A nanobody against a DUF2835 domain-containing protein

An arginine stood out in the binding site on this DUF2835 domain-containing protein from Gammaproteobacteria, its long, charged side chain set among small hydrophobic neighbours. Every structure here was predicted, and every change in binding was computed rather than measured.

The target sequence: MNEIIVDLRISSDEYLKLYQGVARVVSVRARDGRRVQFPASILQPWVSREGIRGCFRIRFNDAGKLQDIQRLG

The starting nanobody: QVKLEESGGGSVQAGGSLRLSCAASGHTSSNYEMGWFRQVPGKEREGVARILVVLGNKWYADSVRDRFTISQDNAKNTVYLQMNSLKLEDTAIYYCTLIDYGGVIFVSEKTVWGQGTQVTVSS

With each chain numbered sequentially, that arginine was target Arg24. In the starting model it formed a salt bridge with binder Glu109 and lay against Ile99 and Tyr101, all in CDR3. The same loop reached target Gln37 and Phe60, while CDR1 and CDR2 between them covered target Tyr19, Ser41, Ile42 and the stretch from Gly64 to Gln67.

In round 1, after p.Asn57Leu, the binder was predicted to bind more loosely. Asn57 in CDR2 had rested on target Ser41 and hydrogen-bonded to its backbone. Leucine's side chain cannot make that bond, which may have been the cost, although the variant gave no reliable pose to inspect. The starting design remained the running best.

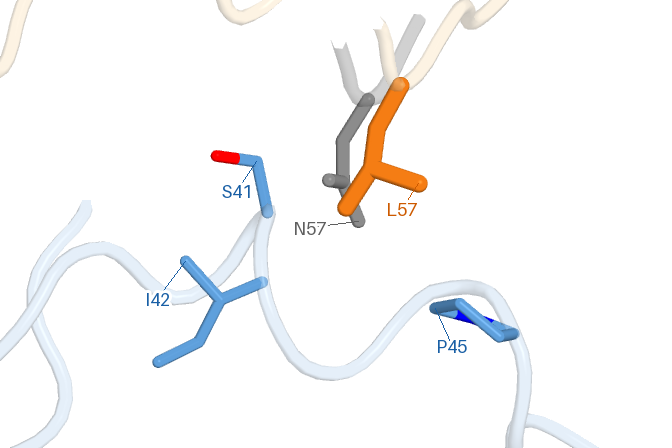
The p.Asn57Leu site, with the old side chain in gray, the new one in orange, and target Ser41, Ile42 and Pro45 in blue. The close-ups each come from a single predicted structure, whose polar contacts are dashed; some don't hold up in repeat predictions, and the text doesn't count them.

For p.Val54Leu, in round 2, the model expected binding to fall. Val54 in CDR2 had sat against target Lys65 and Leu66, and the leucine variant could not be placed with confidence. Both side chains are hydrophobic, so I suspected a mismatch of shape. Valine stayed.

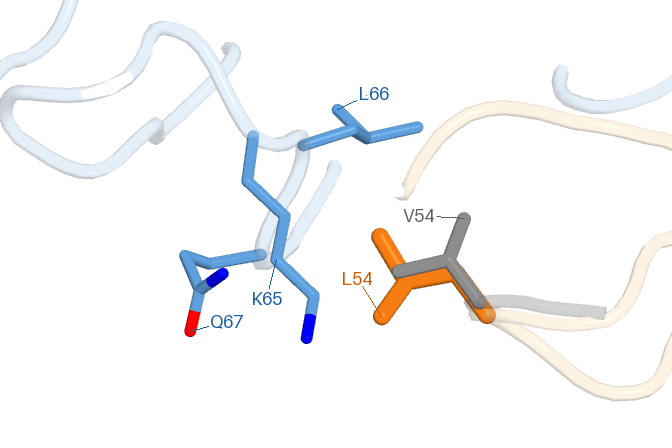
Binder p.Val54Leu beside target Lys65, Leu66 and Gln67.

In round 3, our calculations indicated that p.Ser29Met/p.Val104Gly/p.Ile105Leu disfavored complex formation. Binder Ser29 had only grazed target Lys65, but Val104 and Ile105 had both leaned on target Phe60, with Val104 also meeting Leu66 and pairing its backbone with Gln37 and Gly64. Glycine could have removed packing and loosened CDR3, but without a dependable structure or separate variants, no one substitution could be blamed. All were dropped.

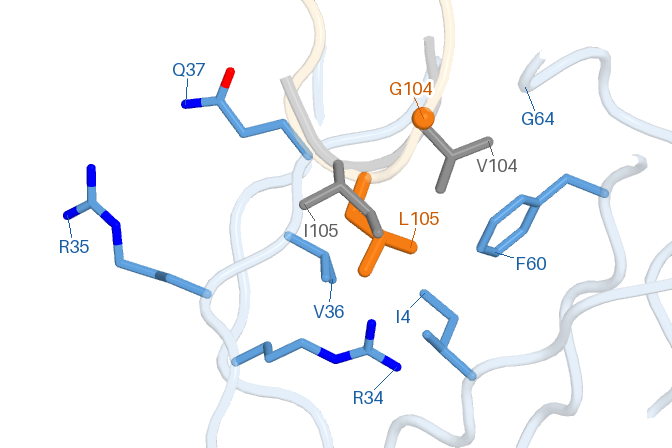
Binder p.Val104Gly/p.Ile105Leu among target residues including Val36, Gln37, Phe60 and Gly64.

The p.Glu109Val variant of round 4 was predicted to bind far more strongly. It gave up the salt bridge to target Arg24 and set valine against target Ala23. Elsewhere, binder Arg50 came to lie on Arg24 and hydrogen-bond to the backbone of target Val22, and binder Ile105 reached target Val36. A salt bridge does not always repay the cost of stripping water from its charges, and a small hydrophobe may have let the surfaces settle closer. This became the running best.

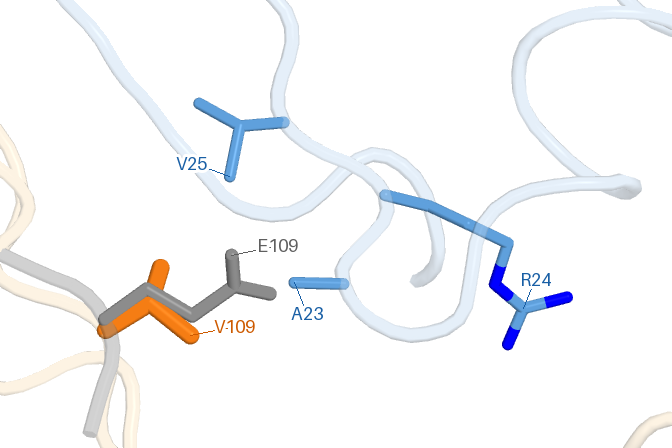
Binder p.Glu109Val with target Ala23, Arg24 and Val25.

Round 5 brought p.Ile105Asn, which was expected to come out behind the running best. Isoleucine had packed against target Val36 and Phe60, its backbone bonded to that of Gln37, whereas asparagine only skimmed this surface. Contacts shifted elsewhere too, with binder Val109 leaving target Ala23. A polar amide was probably a poor partner for the hydrophobic patch, and isoleucine was kept.

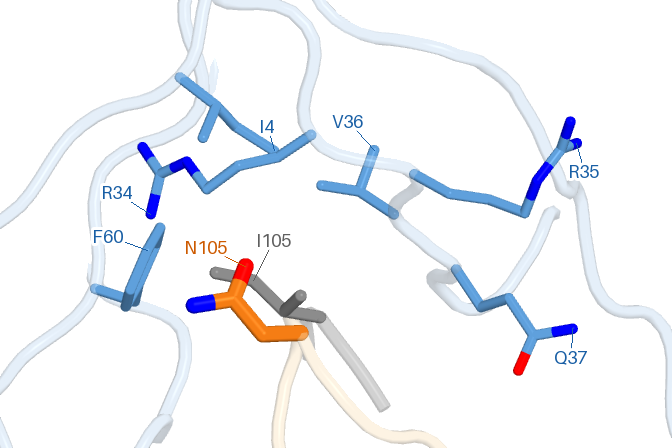
Binder p.Ile105Asn facing target Ile4, Arg34 to Gln37, and Phe60.

Given p.Val54Ser/p.Tyr101Trp/p.Val107Phe in round 6, modelled binding dropped sharply. In the running best, Val54 met target Lys65 and Leu66, Tyr101 met target Val25 and Pro39, and Val107 lay across target Val25, Gln37 and Phe38, with a backbone hydrogen bond to Gln37. The variant had no trustworthy pose and was set aside. Crowding by the larger rings and lost packing at position 54 were both plausible, but could not be separated.

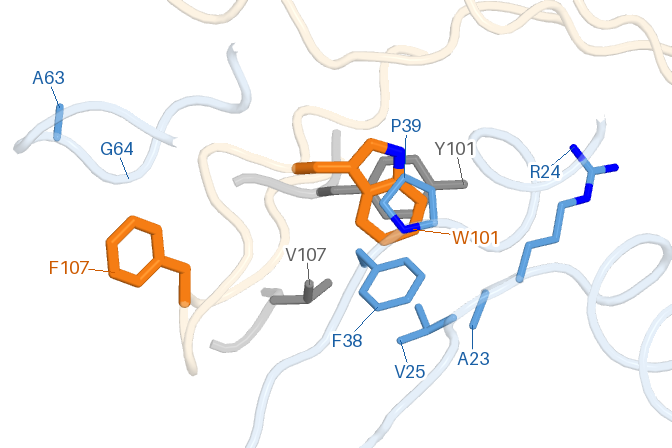
Binder p.Tyr101Trp/p.Val107Phe near target residues including Arg24, Val25, Phe38 and Pro39.

After p.Val54Ile, in round 7, the binder was predicted to bind much more loosely. Isoleucine kept target Lys65 but lost Leu66, and binder Val107 lost its hydrogen bond to target Gln37. There were gains as well, including binder Leu52 against target Ser41 and Ile42, so the contacts hardly explained the size of the fall. Together with the leucine result, it suggested little room for anything larger than valine, which stayed.

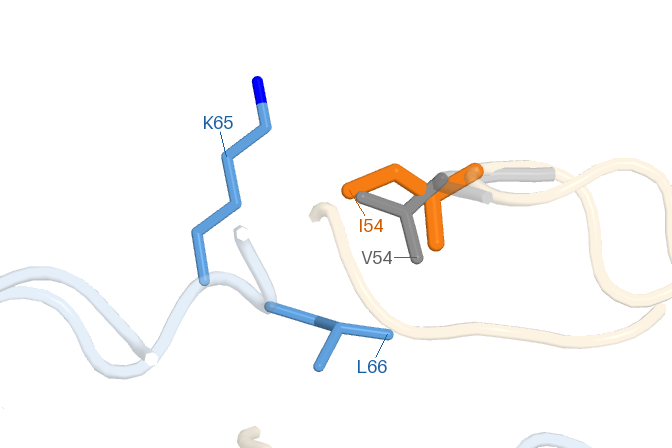
Binder p.Val54Ile beside target Lys65 and Leu66.

For p.Trp59Gln, in round 8, the model expected binding to rise. In the running best this CDR2 tryptophan had simply rested on target Tyr19. Glutamine preserved that contact, reached target Gln44, and hydrogen-bonded to target Tyr15 and Arg24. A flexible amide that both donates and accepts hydrogen bonds apparently suited these polar neighbours better than a bulky indole. The substitution joined p.Glu109Val in the running best.

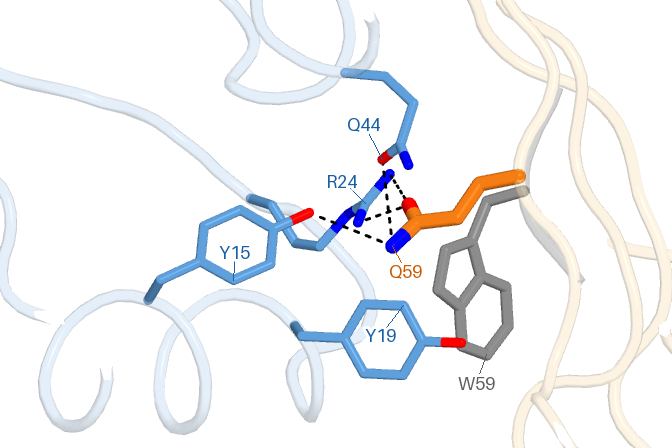
Binder p.Trp59Gln with target Tyr15, Tyr19, Arg24 and Gln44.

In round 9, our calculations indicated that p.Glu33Gln/p.Asn57Arg/p.Gly103His strongly disfavored the complex. Binder Glu33 had formed a salt bridge with target Arg24 and a hydrogen bond with Ser41. Binder Asn57 had bonded to the backbone of target Ser41 and Ile42, and Gly103 had brushed target Gly64. No convincing arrangement emerged for the variant. Removing an acid and adding a base may have been costly on a surface bearing Arg24, though added bulk could equally have mattered. None was retained.

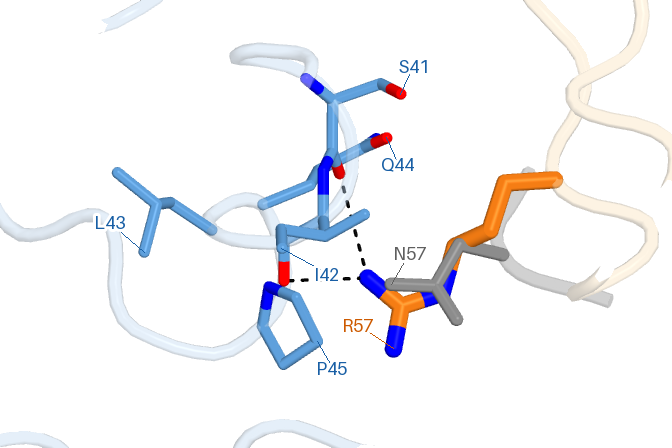
Binder p.Asn57Arg along target Ser41 to Pro45.

The p.Leu55Asn variant of round 10 probably bound less strongly, according to the model. Leu55 in CDR2 had spanned target Ile42, Leu66 and Gln67, while asparagine managed only a glancing contact with Leu66. Binder Leu52 and Asn57 picked up contacts, but Asn31 and Val107 lost some. I took the loss of hydrophobic cover to be the likeliest cause, and leucine stayed.

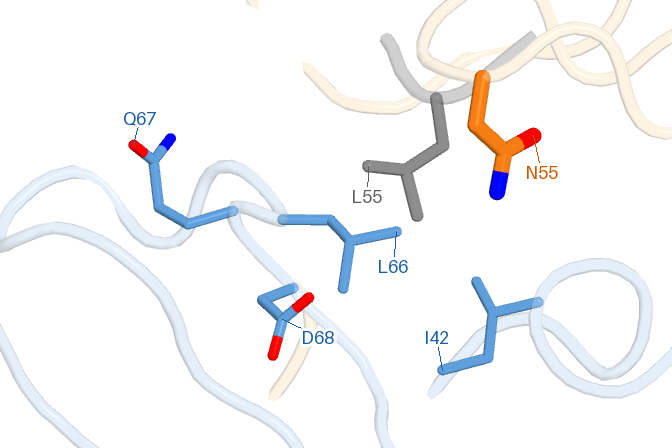
Binder p.Leu55Asn near target Ile42, Leu66, Gln67 and Asp68.

Round 11 brought p.Val104Pro/p.Val107Pro/p.Thr111Ile, which was expected to come out ahead of the running best. Pro104 kept target Phe60, exchanged Leu66 for Gly64, and made a backbone hydrogen bond with Gln37. Pro107 retained only its packing against target Gln37, and Ile111 settled on target Val22, which threonine had scarcely reached. Among other shifts, the backbone of binder Lys58 bonded to target Gln44, and binder Glu33 lost its salt bridge to Arg24. The prolines may have stiffened CDR3 in a useful shape, or isoleucine may have buried more surface, but the credit could not be divided. All three were carried forward.

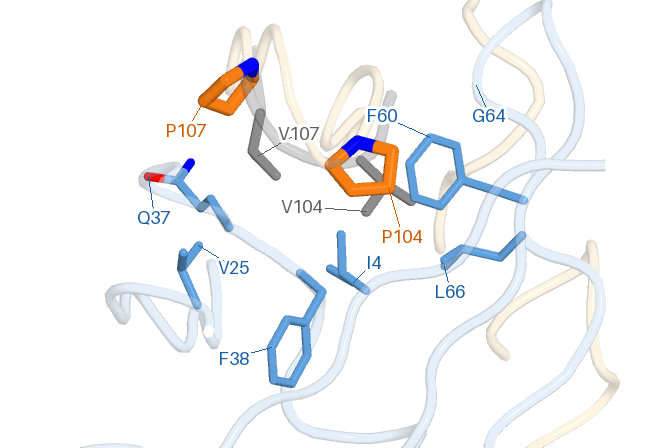
Binder p.Val104Pro/p.Val107Pro among target residues including Gln37, Phe38, Phe60 and Gly64.

Given p.Asn31Asp in round 12, computed binding dropped steeply. Asn31 in CDR1 had hydrogen-bonded to the backbone of target Gly64 and Leu66. Aspartate kept the bond to Leu66 but lost the one to Gly64, and binder Ser30, Val54 and Pro104 all lost packing along that stretch. The two side chains are nearly the same shape, so the likely problem was replacing a hydrogen-bond donor with a negative charge near backbone carbonyls. Asparagine stayed.

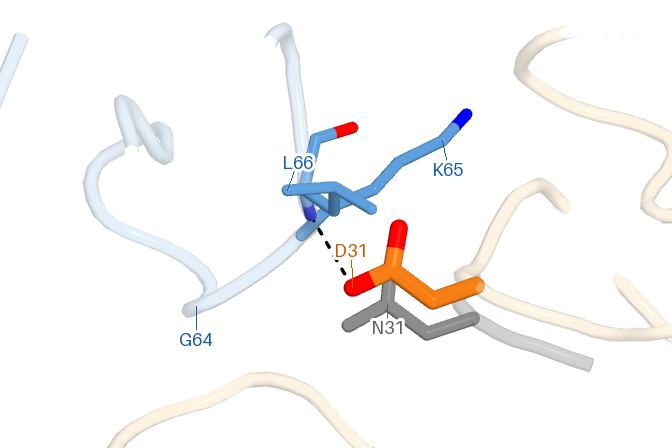
Binder p.Asn31Asp against target Gly64, Lys65 and Leu66.

After p.Tyr101Gly, in round 13, the binder was predicted to hold far more loosely. Tyr101 had lain against target Val25 and Pro39 and hydrogen-bonded to the backbone of Arg24. The variant's placement was uncertain, but glycine presumably left that surface uncovered and made CDR3 more mobile. The running best was unchanged.

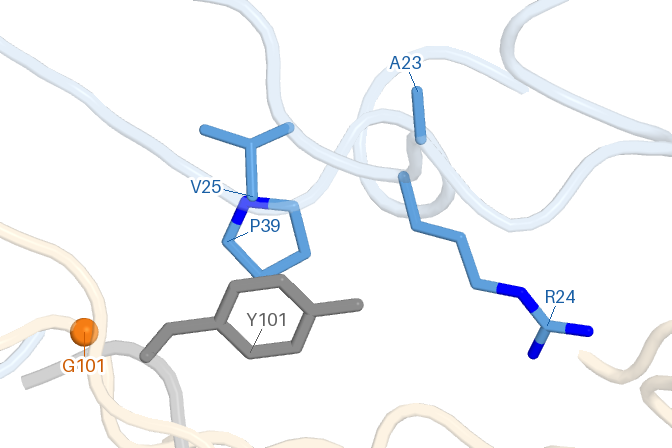
Binder p.Tyr101Gly with target Ala23, Arg24, Val25 and Pro39.

For p.Ile105Phe, in round 14, the model expected binding to hold about level. Isoleucine had contacted target Arg34 and Phe60, whereas phenylalanine kept Arg34 and traded Phe60 for Ile4 and Val36. Hydrogen bonding to target Gln44 passed from binder Lys58 to Gln59. It looked like an even exchange on a patch that accepted either hydrophobe, and the running best kept isoleucine.

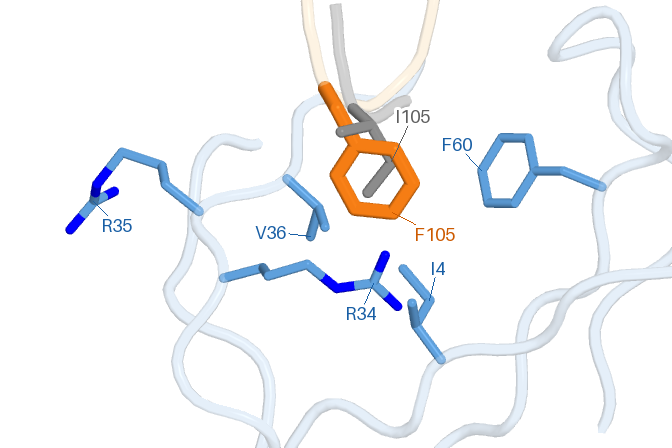
Binder p.Ile105Phe facing target Ile4, Arg34, Arg35, Val36 and Phe60.

In round 15, our calculations indicated that p.Asn31Tyr weighed heavily against complex formation. It removed the amide that had bonded to the backbone of target Gly64 and Leu66, and the binder could no longer be positioned reliably. Tyrosine can donate a hydrogen bond, but its hydroxyl sits at the far end of a large ring. With the aspartate result, this suggested that the site needed a compact donor, and Asn31 was retained.

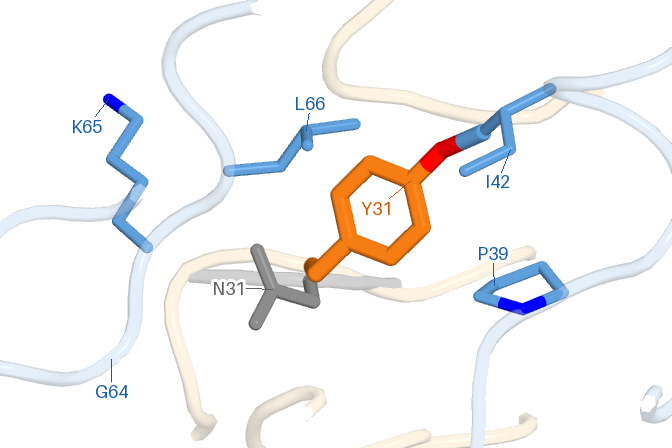
Binder p.Asn31Tyr near target Pro39, Ile42 and Gly64 to Leu66.

The p.Leu52Phe variant of round 16 was predicted to bind less strongly. Leu52 in CDR2 had touched target Pro39. Phenylalanine kept that contact and added target Ile42 and Leu66, while binder Leu55 also gained Ile42. The contacts therefore did not explain the result, though the ring may have fitted only under strain. Leucine stayed.

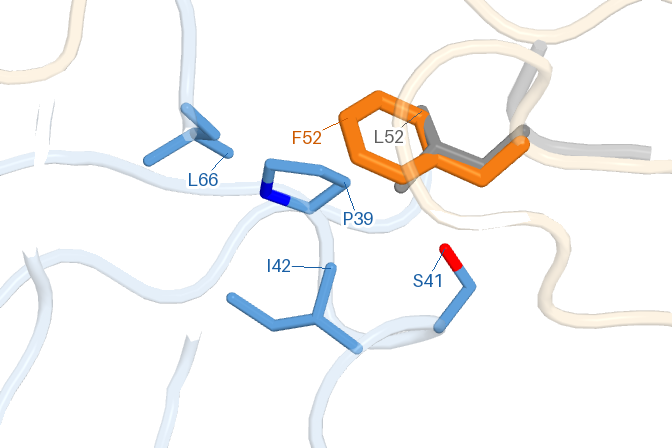
Binder p.Leu52Phe with target Pro39, Ser41, Ile42 and Leu66.

Round 17 brought p.Tyr101Asp, which was expected to come out far behind the running best. No credible pose was found, but a short carboxylate seemed unlikely to replace the ring against target Val25 and Pro39, or its bond to the Arg24 backbone. Like glycine, it pointed to a need for tyrosine's reach and packing surface, and it was not adopted.

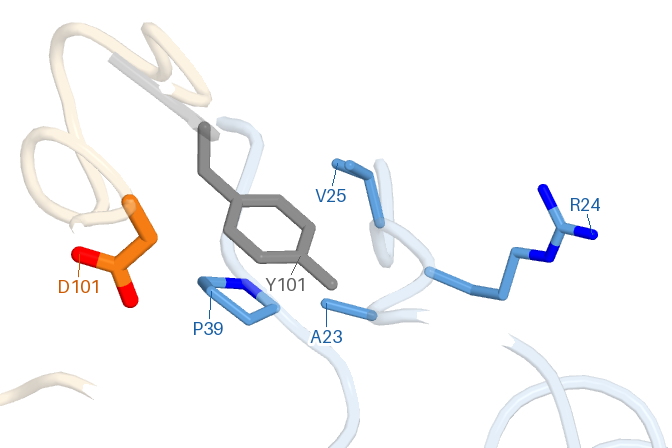
Binder p.Tyr101Asp with target Ala23, Arg24, Val25 and Pro39.

The best design overall was the one from round 11, carrying p.Trp59Gln/p.Val104Pro/p.Val107Pro/p.Glu109Val/p.Thr111Ile. Its interface was modelled with confidence, and it was predicted to bind far better than the starting nanobody.

Its sequence: QVKLEESGGGSVQAGGSLRLSCAASGHTSSNYEMGWFRQVPGKEREGVARILVVLGNKQYADSVRDRFTISQDNAKNTVYLQMNSLKLEDTAIYYCTLIDYGGPIFPSVKIVWGQGTQVTVSS

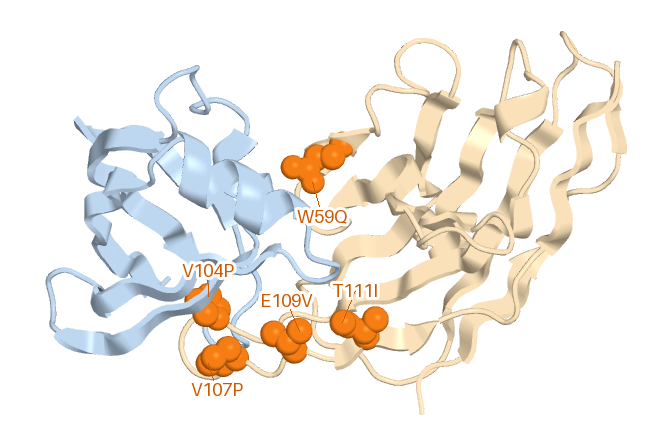
The whole final complex, with the target in pale blue, the binder in pale orange, and side chains that differ from the start as orange spheres.

Taken together, the predictions favored hydrophobic cover around target Val22 and Ala23, supplied in the final design by binder Ile99 and Ile111 and the framework residues Phe37 and Trp113. They preferred valine at binder position 109 to a glutamate paired with target Arg24, and favored the ring of Tyr101 over target Val25 and Pro39. Near target Val36 and Phe60, binder position 105 did about equally well with isoleucine or phenylalanine. Prolines at 104 and 107 were favored, but only as a set with Ile111.

At the polar contacts, the predictions favored neutral amides: binder Asn31 against the backbone of target Gly64 and Leu66, Asn57 against that of target Ser41, and Gln59 beside target Tyr19 and Arg24. The hydrophobic part of CDR2 did best with Leu52, Val54 and Leu55. The things to avoid in the binder were extra bulk at 52 or 54, a small polar residue at 55 or 105, and loss of Asn31, Asn57 or Tyr101. In these models, neither a salt bridge nor a longer list of contacts was enough to make a design better.